A phenylalanine in a surface loop marks this site on the target, a glycosyltransferase family A protein from Microcystis aeruginosa. The binder is a nanobody, and both chains are numbered sequentially, without an antibody numbering scheme. Every structure and outcome here is a computed prediction, and none comes from an assay.

Target sequence: MLASFNQPILSIVSPTIGNFSGYWLQQLLSVQGNVEFILVYPPGTTAAFIADPRVKILYSLYKGETPQRAFGLMNATGQYILALDDDDFVHPDVVSHIPHPQLSHKLSPSRDLSKNT

Starting nanobody: QVQLVESGGGLVQAGGSLRLSCTASGRTSGIKVMAWFRQAPGKERDRVSAINPKTGVSWYHDSVKGRFTISRDNAKNTVYLQMNSLKPEDTAVYYCAASELLAVDDESEYDYWGQGTQVTVSS

Predicted starting complex, target first:
């Protein structure tokens, strides 16, 4: 028996301390397709409840954007991974443009798309 | 306009169980989250559990994980809180609340509230 391939196409990894805007979250969750959203909080914080089943809340072992991002990357299960700061945006159709996603031109995107191997 | 009606509170001995119900009526299609809060005497009101009634995605405060279960019956627009292994520390007024926001943290982000139901756990 060959296992069914239920892997997300894209993992979006966002380090955060929970101070993101409602607008940012609305735009993030507007991304279409088989996507997981991995929000990584530092230890000792309490994440808000986000009522979208594609969202995973993780707590890193160490405080800081770099260890939080690394923890999210290590736990990502998607075929491709995008690291996205919690003030950057990605187009809702990004999955349809893999491997060359078009980032939003209205804001300052700074995130790499990489294939998860 | 959404109305929330709680039921199921009462007096129970430690180690016992109780099931709270919250039925929503009115314009409920915009509700994204339903939650249970509790307030013990002299304490701030804290969120105990929350659920997205459309998807079943749920959240539990650490103090109740493994003892409390939130669930829904969408045919009845009702959310339940099954409370097992109750402790005197669970004594509080329990409130049902609902929000039209997908991400919620504190009570100010909930638009609709029930009147509350007393739960008393005797030792």
């Amino acid at each position: 028996m060959l296992a069914s391939f239920n892997q997300p196409i894209l993992s979006i990894v966002s380090p955060t301390i929970g101070n993101f805007s409602g607008y940012w979250l609305q735009q993030l969750l507007s991304v279409q397709g088989n996507v997981e959203f991995i929000l990584v909080y530092p230890p000792g914080t309490t994440a808000a409840f986000i009522a979208d089943p594609r969202v995973k809340i993780l707590y890193s072992l160490y405080k800081g954007e770099t260890p939080q991002r690394a923890f999210g990357l290590m736990n990502a299960t998607g075929q491709y991974i995008l690291a996205l700061d919690d003030d950057d945006f990605v187009h809702p159709d990004v999955v349809s443009h893999i491997p060359h996603p078009q980032l939003s031109h209205k804001l300052s995107p700074s995130r790499d798309l990489s294939k998860n191997t | 306009q959404v109305q929330l009606v709680e039921s199921g509170g009462g007096l129970v001995q430690a180690g016992g169980s109780l099931r709270l119900s919250c039925t929503a009526s009115g314009r409920t299609s915009g509700i994204k989250v339903m939650a249970w809060f509790r307030q013990a005497p002299g304490k701030e009101r804290d969120r105990v559990s929350a659920i997205n009634p459309k998807t079943g995605v749920s959240w539990y405060h650490d103090s109740v994980k493994g003892r409390f279960t939130i669930s829904r019956d969408n045919a009845k627009n009702t959310v339940y809180l099954q409370m097992n292994s109750l402790k005197p520390e669970d004594t509080a007024v329990y409130y049902c609340a609902a929000s039209e926001l997908l991400a919620v943290d504190d009570e100010s982000e909930y638009d609709y509230w029930g009147q509350g139901t007393q739960v008393t756990v005797s030792s």

Target Phe49 belongs to a loop that continues through Ile50, Ala51, Asp52 and Pro53, with helical Leu25, Gln26 and Leu29 nearby. The nanobody meets it with Val33 from CDR1 and several residues from CDR2 and CDR3. Each mutant is built on and compared with the working design, the best so far. Mutations always refer to the binder.

## Mutant 1

Would dropping leucine 102 to tryptophan from the panel mean missing a better binder?

Result: No, drop it; predicted binding declines. Leu102, in CDR3, rests against target Ala51 and shares a backbone hydrogen bond with it. With tryptophan, the complex cannot be modelled reliably, which suggests that the large ring fits poorly here.

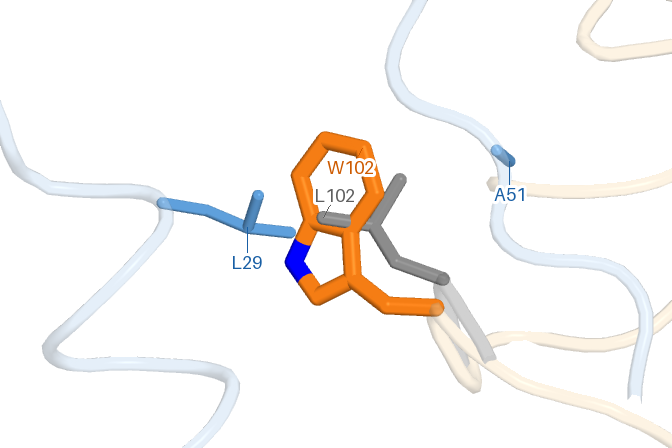
Leucine 102 to tryptophan beside target Leu29 and Ala51, with the old side chain gray, the new one orange and target residues blue. Throughout, dashed lines are the polar contacts of just the one model drawn; a bond that most other predictions lack is treated as absent in the text.

## Mutant 2

Would you expect threonine 55 to glutamate to destabilise the complex?

Result: No, the complex is predicted to be stabilised. This CDR2 position leans on target Pro53 before and after. Glutamate can lay its methylenes against a proline while keeping its charge in water, but the unchanged contact leaves the gain unexplained. Glu55 joins the working design.

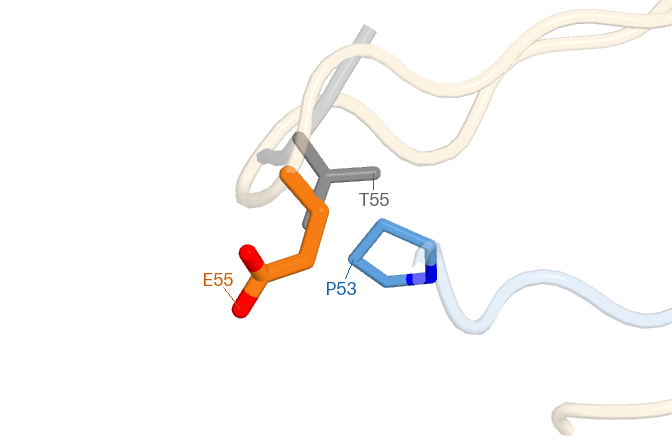
Threonine 55 to glutamate, with target Pro53.

## Mutant 3

Does alanine 103 to valine leave binding intact?

Result: No, it is predicted to impair binding. Ala103, in CDR3, only grazes target Leu25, Phe49 and Ile50, whereas valine presses against Leu25 and Ile50. Extra hydrophobic contact often helps, but a branched side chain may crowd this spot or strain the neighbouring backbone hydrogen bonds.

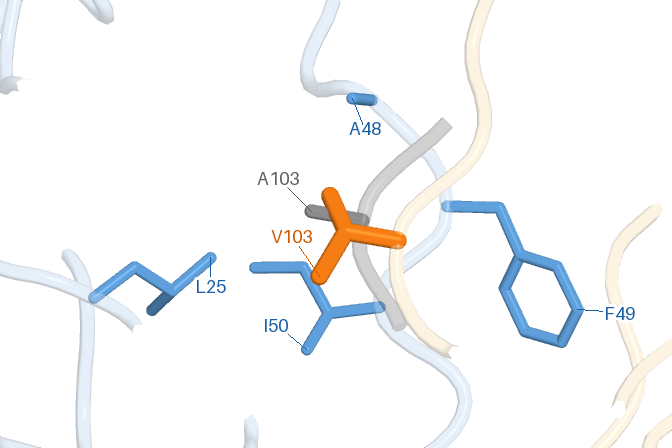
Alanine 103 to valine, with target Leu25, Ala48, Phe49 and Ile50.

## Mutant 4

Is this binder improved by isoleucine 51 to leucine?

Result: It appears not; predicted binding hardly changes. Either isomer at this CDR2 position makes only glancing contact with target Phe49, so moving the branch probably matters little to the interface. Ile51 stays.

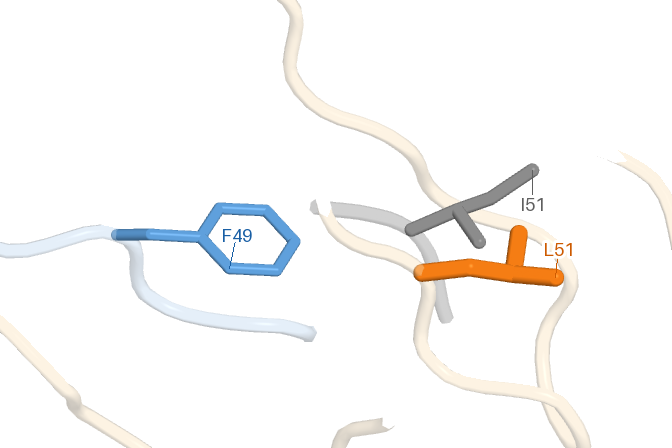
Isoleucine 51 to leucine, with target Phe49.

## Mutant 5

Should valine 57 to phenylalanine be considered a downgrade from the working design?

Result: Yes, a predicted downgrade. Val57, in CDR2, sits against target Phe49, Ala51 and Pro53. Phenylalanine keeps Phe49 and Pro53 but loses Ala51, and binder Leu102 also stops packing against Ala51. The ring may be too bulky to settle into this stretch of loop.

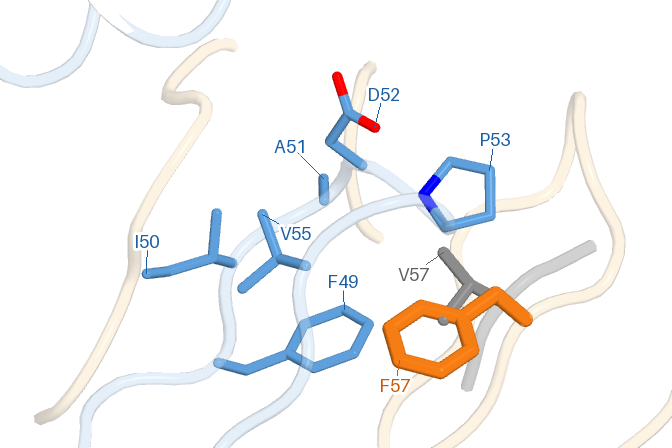
Valine 57 to phenylalanine, with target Phe49 through Pro53.

## Mutant 6

Is leucine 102 to lysine likely to make the binder stickier toward the target?

Result: No, it is predicted to be far less sticky. In the working design, Leu102 nestles against target Leu29 and Ala51 and bonds to the Ala51 backbone. The lysine mutant yields no trustworthy binding arrangement. A charge is plausibly a poor match for these nonpolar neighbours.

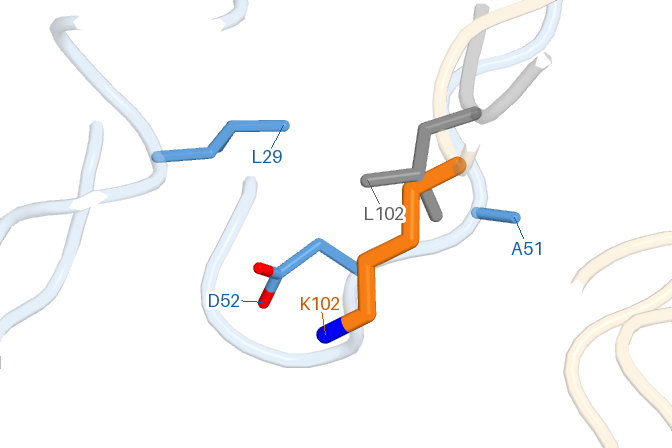
Leucine 102 to lysine, with target Leu29, Ala51 and Asp52.

## Mutant 7

Would leaving out valine 104 to leucine mean overlooking a better binder?

Result: No, it is predicted to bind about the same. Val104, in CDR3, touches target Phe49 and makes a backbone hydrogen bond with it. Leucine gives up the packing but keeps the bond, suggesting that the backbone does much of the work here. Val104 stays.

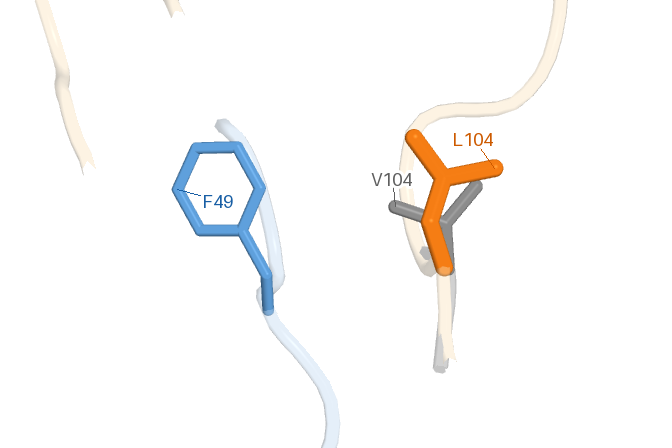
Valine 104 to leucine, with target Phe49.

## Mutant 8

Would you expect valine 57 to asparagine to make the complex less stable?

Result: No, the modelled complex is more stable. Asparagine keeps valine's contact with target Pro53 and trades packing against Phe49 and Ala51 for a hydrogen bond to the Ala51 backbone. Binder Leu102 also loses its packing against Ala51. A small amide seems to suit the loop's exposed backbone well enough to outweigh these losses. Asn57 is carried forward.

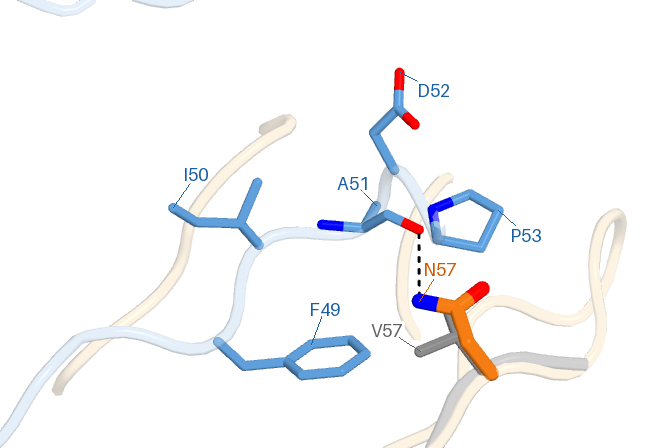
Valine 57 to asparagine, with target Phe49 through Pro53.

## Mutant 9

Do valine 33 to alanine and serine 58 to glutamine, made together, leave binding intact?

Result: No, predicted binding suffers. Position 33 still contacts target Phe49, and position 58, in CDR2, still just brushes it. Alanine may cover the ring less well, or glutamine may disturb CDR2, but this pair cannot tell us which mutation is responsible.

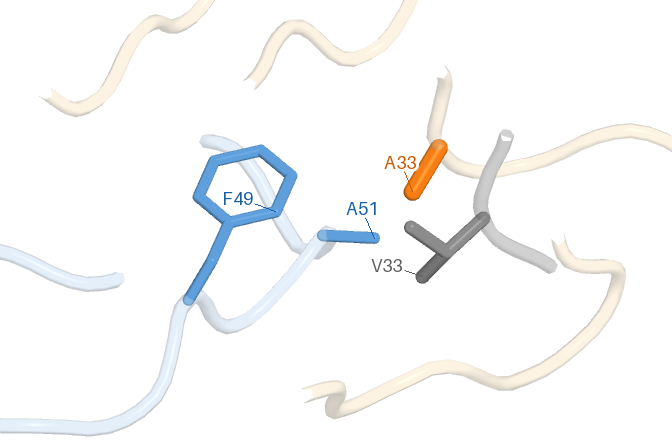
Valine 33 to alanine, with target Phe49 and Ala51.

## Mutant 10

Is the binder improved by asparagine 57 to isoleucine?

Result: It appears not; predicted binding worsens sharply. Isoleucine touches target Phe49, Asp52 and Pro53, and binder Leu102 regains its packing against Ala51. However, isoleucine's side chain cannot replace asparagine's hydrogen bond to the Ala51 backbone. Polar pairing appears more valuable here than added hydrophobic surface.

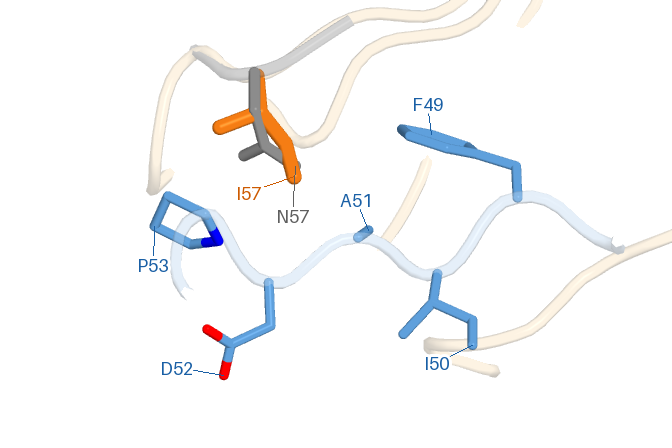
Asparagine 57 to isoleucine, with target Phe49 through Pro53.

## Mutant 11

Now that Asn57 is in place, is leucine 102 to lysine a downgrade?

Result: Yes, it is a predicted downgrade. Leu102 now lies against target Gln26. Lysine preserves the backbone hydrogen bond with target Ala51 but loses the Gln26 contact. The backbone bond alone therefore seems insufficient, and leucine's compact nonpolar side chain probably contributes too.

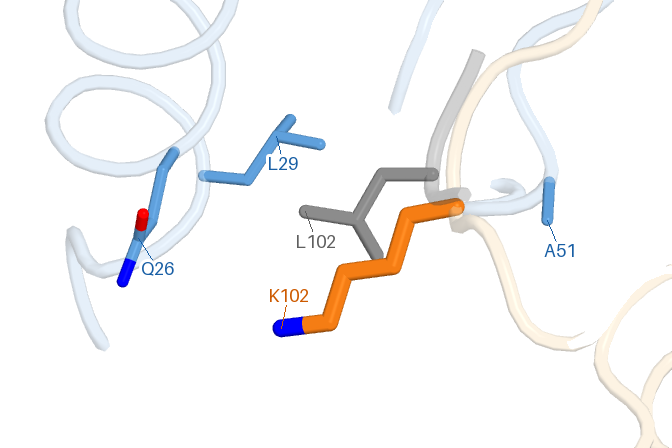
Leucine 102 to lysine, with target Gln26, Leu29 and Ala51.

## Mutant 12

Is asparagine 52 to glutamine likely to make the binder stickier?

Result: No, the prediction is for much weaker binding. Asn52, in CDR2, fits against target Ala51 and hydrogen bonds to its backbone. Glutamine offers the same amide with an extra methylene, yet no dependable model of the complex emerges. There may be no room for the added length.

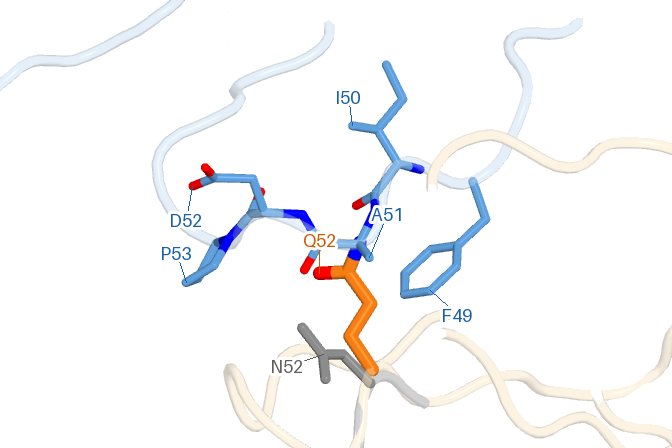
Asparagine 52 to glutamine, laid onto the working design's pose, with target Phe49 through Pro53.

## Mutant 13

If serine 58 to isoleucine were dropped from the panel, would a better binder be missed?

Result: No; computed binding declines. Both side chains only skim target Phe49, and binder Asn57 even gains a hydrogen bond to the backbone of target Ile50. These contacts do not account for the decline.

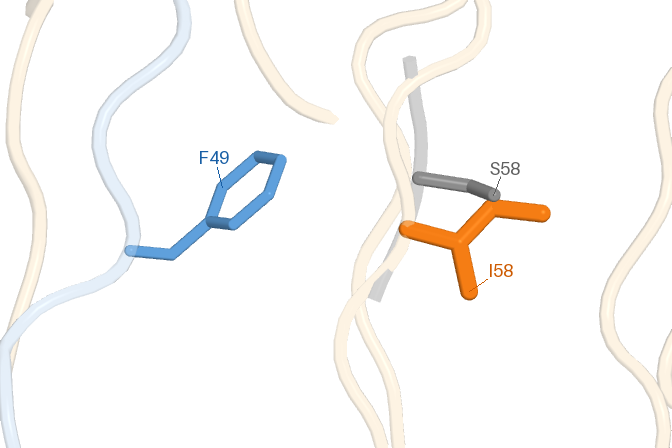
Serine 58 to isoleucine, with target Phe49.

## Mutant 14

Would you expect alanine 50 to valine, combined with asparagine 52 to serine, to destabilise the complex?

Result: No, the pair is predicted to stabilise it. Val50, in CDR2, keeps alanine's contact with target Phe49. Ser52 loses the hydrogen bond to target Ala51 but touches both Ala51 and Phe49. Binder Glu55 now reaches target Ala51 and Asp52, while binder Asn57 gains Phe49 and loses its own bond to Ala51.

Shrinking one side chain while enlarging another may let CDR2 sit more snugly, although neither mutation can be credited separately. Both enter the working design.

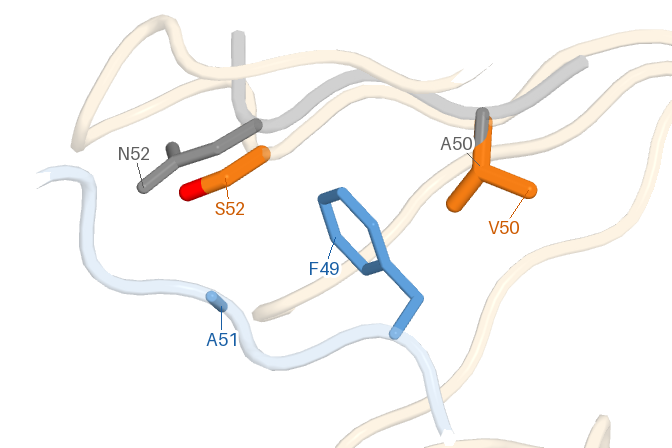
Alanine 50 to valine and asparagine 52 to serine, with target Phe49 and Ala51.

## Mutant 15

Does glycine 56 to arginine leave binding intact?

Result: No, it severely impairs predicted binding. Neither residue makes lasting contact with the target, so the cause is probably indirect. Glycine allows backbone angles that other residues resist, and CDR2 may need them to position Glu55 and Asn57.

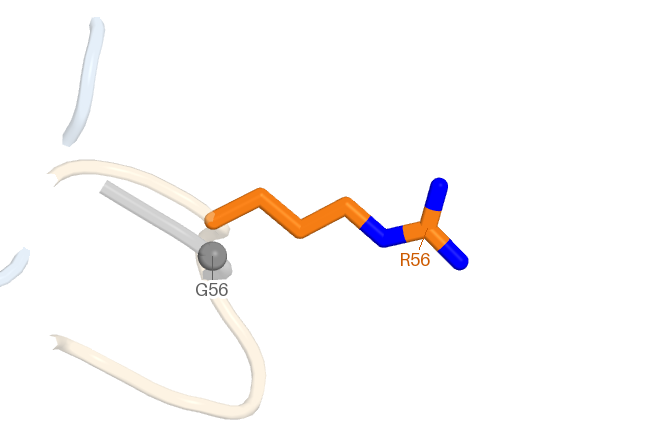
Glycine 56 to arginine, with no target residue close enough to be drawn.

## Mutant 16

Is this binder improved by tryptophan 59 to glutamine?

Result: It appears so; predicted binding strengthens. Both residues at this CDR2 position lie against target Phe49, and binder Ser52 loses its contact with that ring. The contacts offer no clear explanation, though the slimmer glutamine may relieve crowding. Gln59 is carried forward.

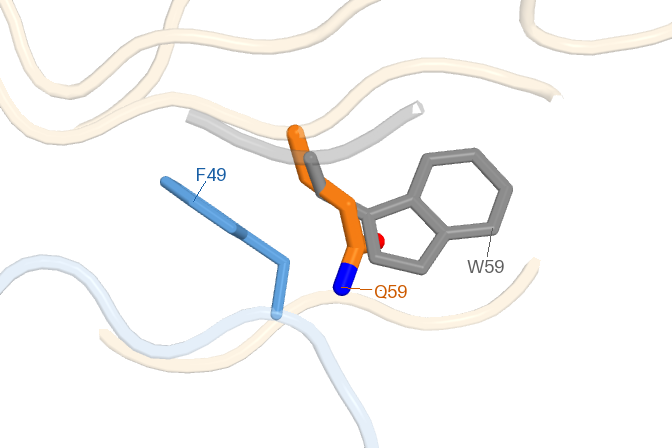
Tryptophan 59 to glutamine, with target Phe49.

## Mutant 17

Should isoleucine 51 to methionine count as a downgrade from the working design?

Result: No, it is predicted to be essentially a lateral move. Methionine remains at the fringe of target Phe49, and binder Glu55 loses contact with target Ala51 at no evident cost. As with leucine, this position seems to tolerate a similarly sized hydrophobic residue. Ile51 stays.

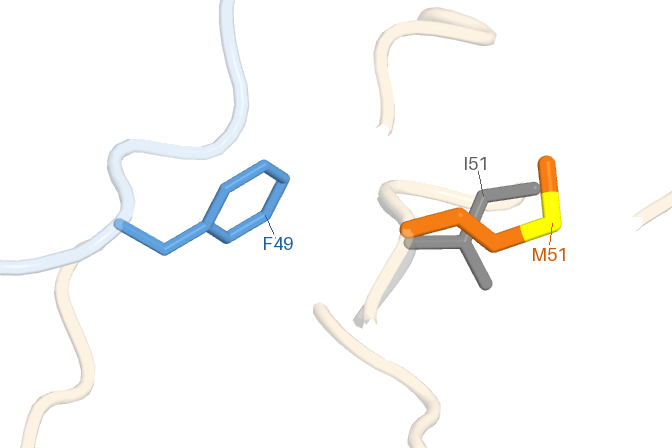
Isoleucine 51 to methionine, with target Phe49.

## What the target wants

The best design is mutant 16, which combines alanine 50 to valine, asparagine 52 to serine, threonine 55 to glutamate, valine 57 to asparagine and tryptophan 59 to glutamine. It is predicted to bind far better than the starting nanobody, and its interface is modelled with confidence.

Final nanobody: QVQLVESGGGLVQAGGSLRLSCTASGRTSGIKVMAWFRQAPGKERDRVSVISPKEGNSQYHDSVKGRFTISRDNAKNTVYLQMNSLKPEDTAVYYCAASELLAVDDESEYDYWGQGTQVTVSS

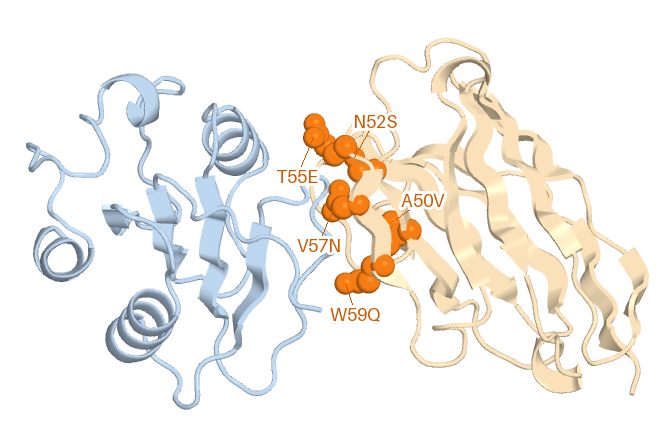
The whole final complex, with the target pale blue, the binder pale orange and the side chains that differ from the start as orange spheres.

The predictions favor surrounding target Phe49 with modestly sized side chains: binder Val33, Val50, Asn57, Gln59 and Val104. An aromatic partner at position 59 appears unnecessary.

They also favor pairing with the target loop's backbone. In CDR3, binder Leu102 and Val104 make backbone hydrogen bonds with target Ala51 and Phe49, respectively, while Leu102 touches target Gln26 and binder Asp105 touches target Ala48. In CDR2, position 57 does best with a small amide, which in the final model bonds to the backbone of target Ile50 and Asp52. Binder Glu55 covers target Ala51 through Pro53, and the small Ser52, favored together with Val50, sits against Ala51.

On the binder, the predictions favor keeping Gly56, Ser58, Leu102 and Ala103, while conservative hydrophobic swaps at 51 and 104 make little difference. They argue against tryptophan or lysine at 102, glutamine at 52, and larger hydrophobic residues at 57, 58 or 103, even where these add contact with the target.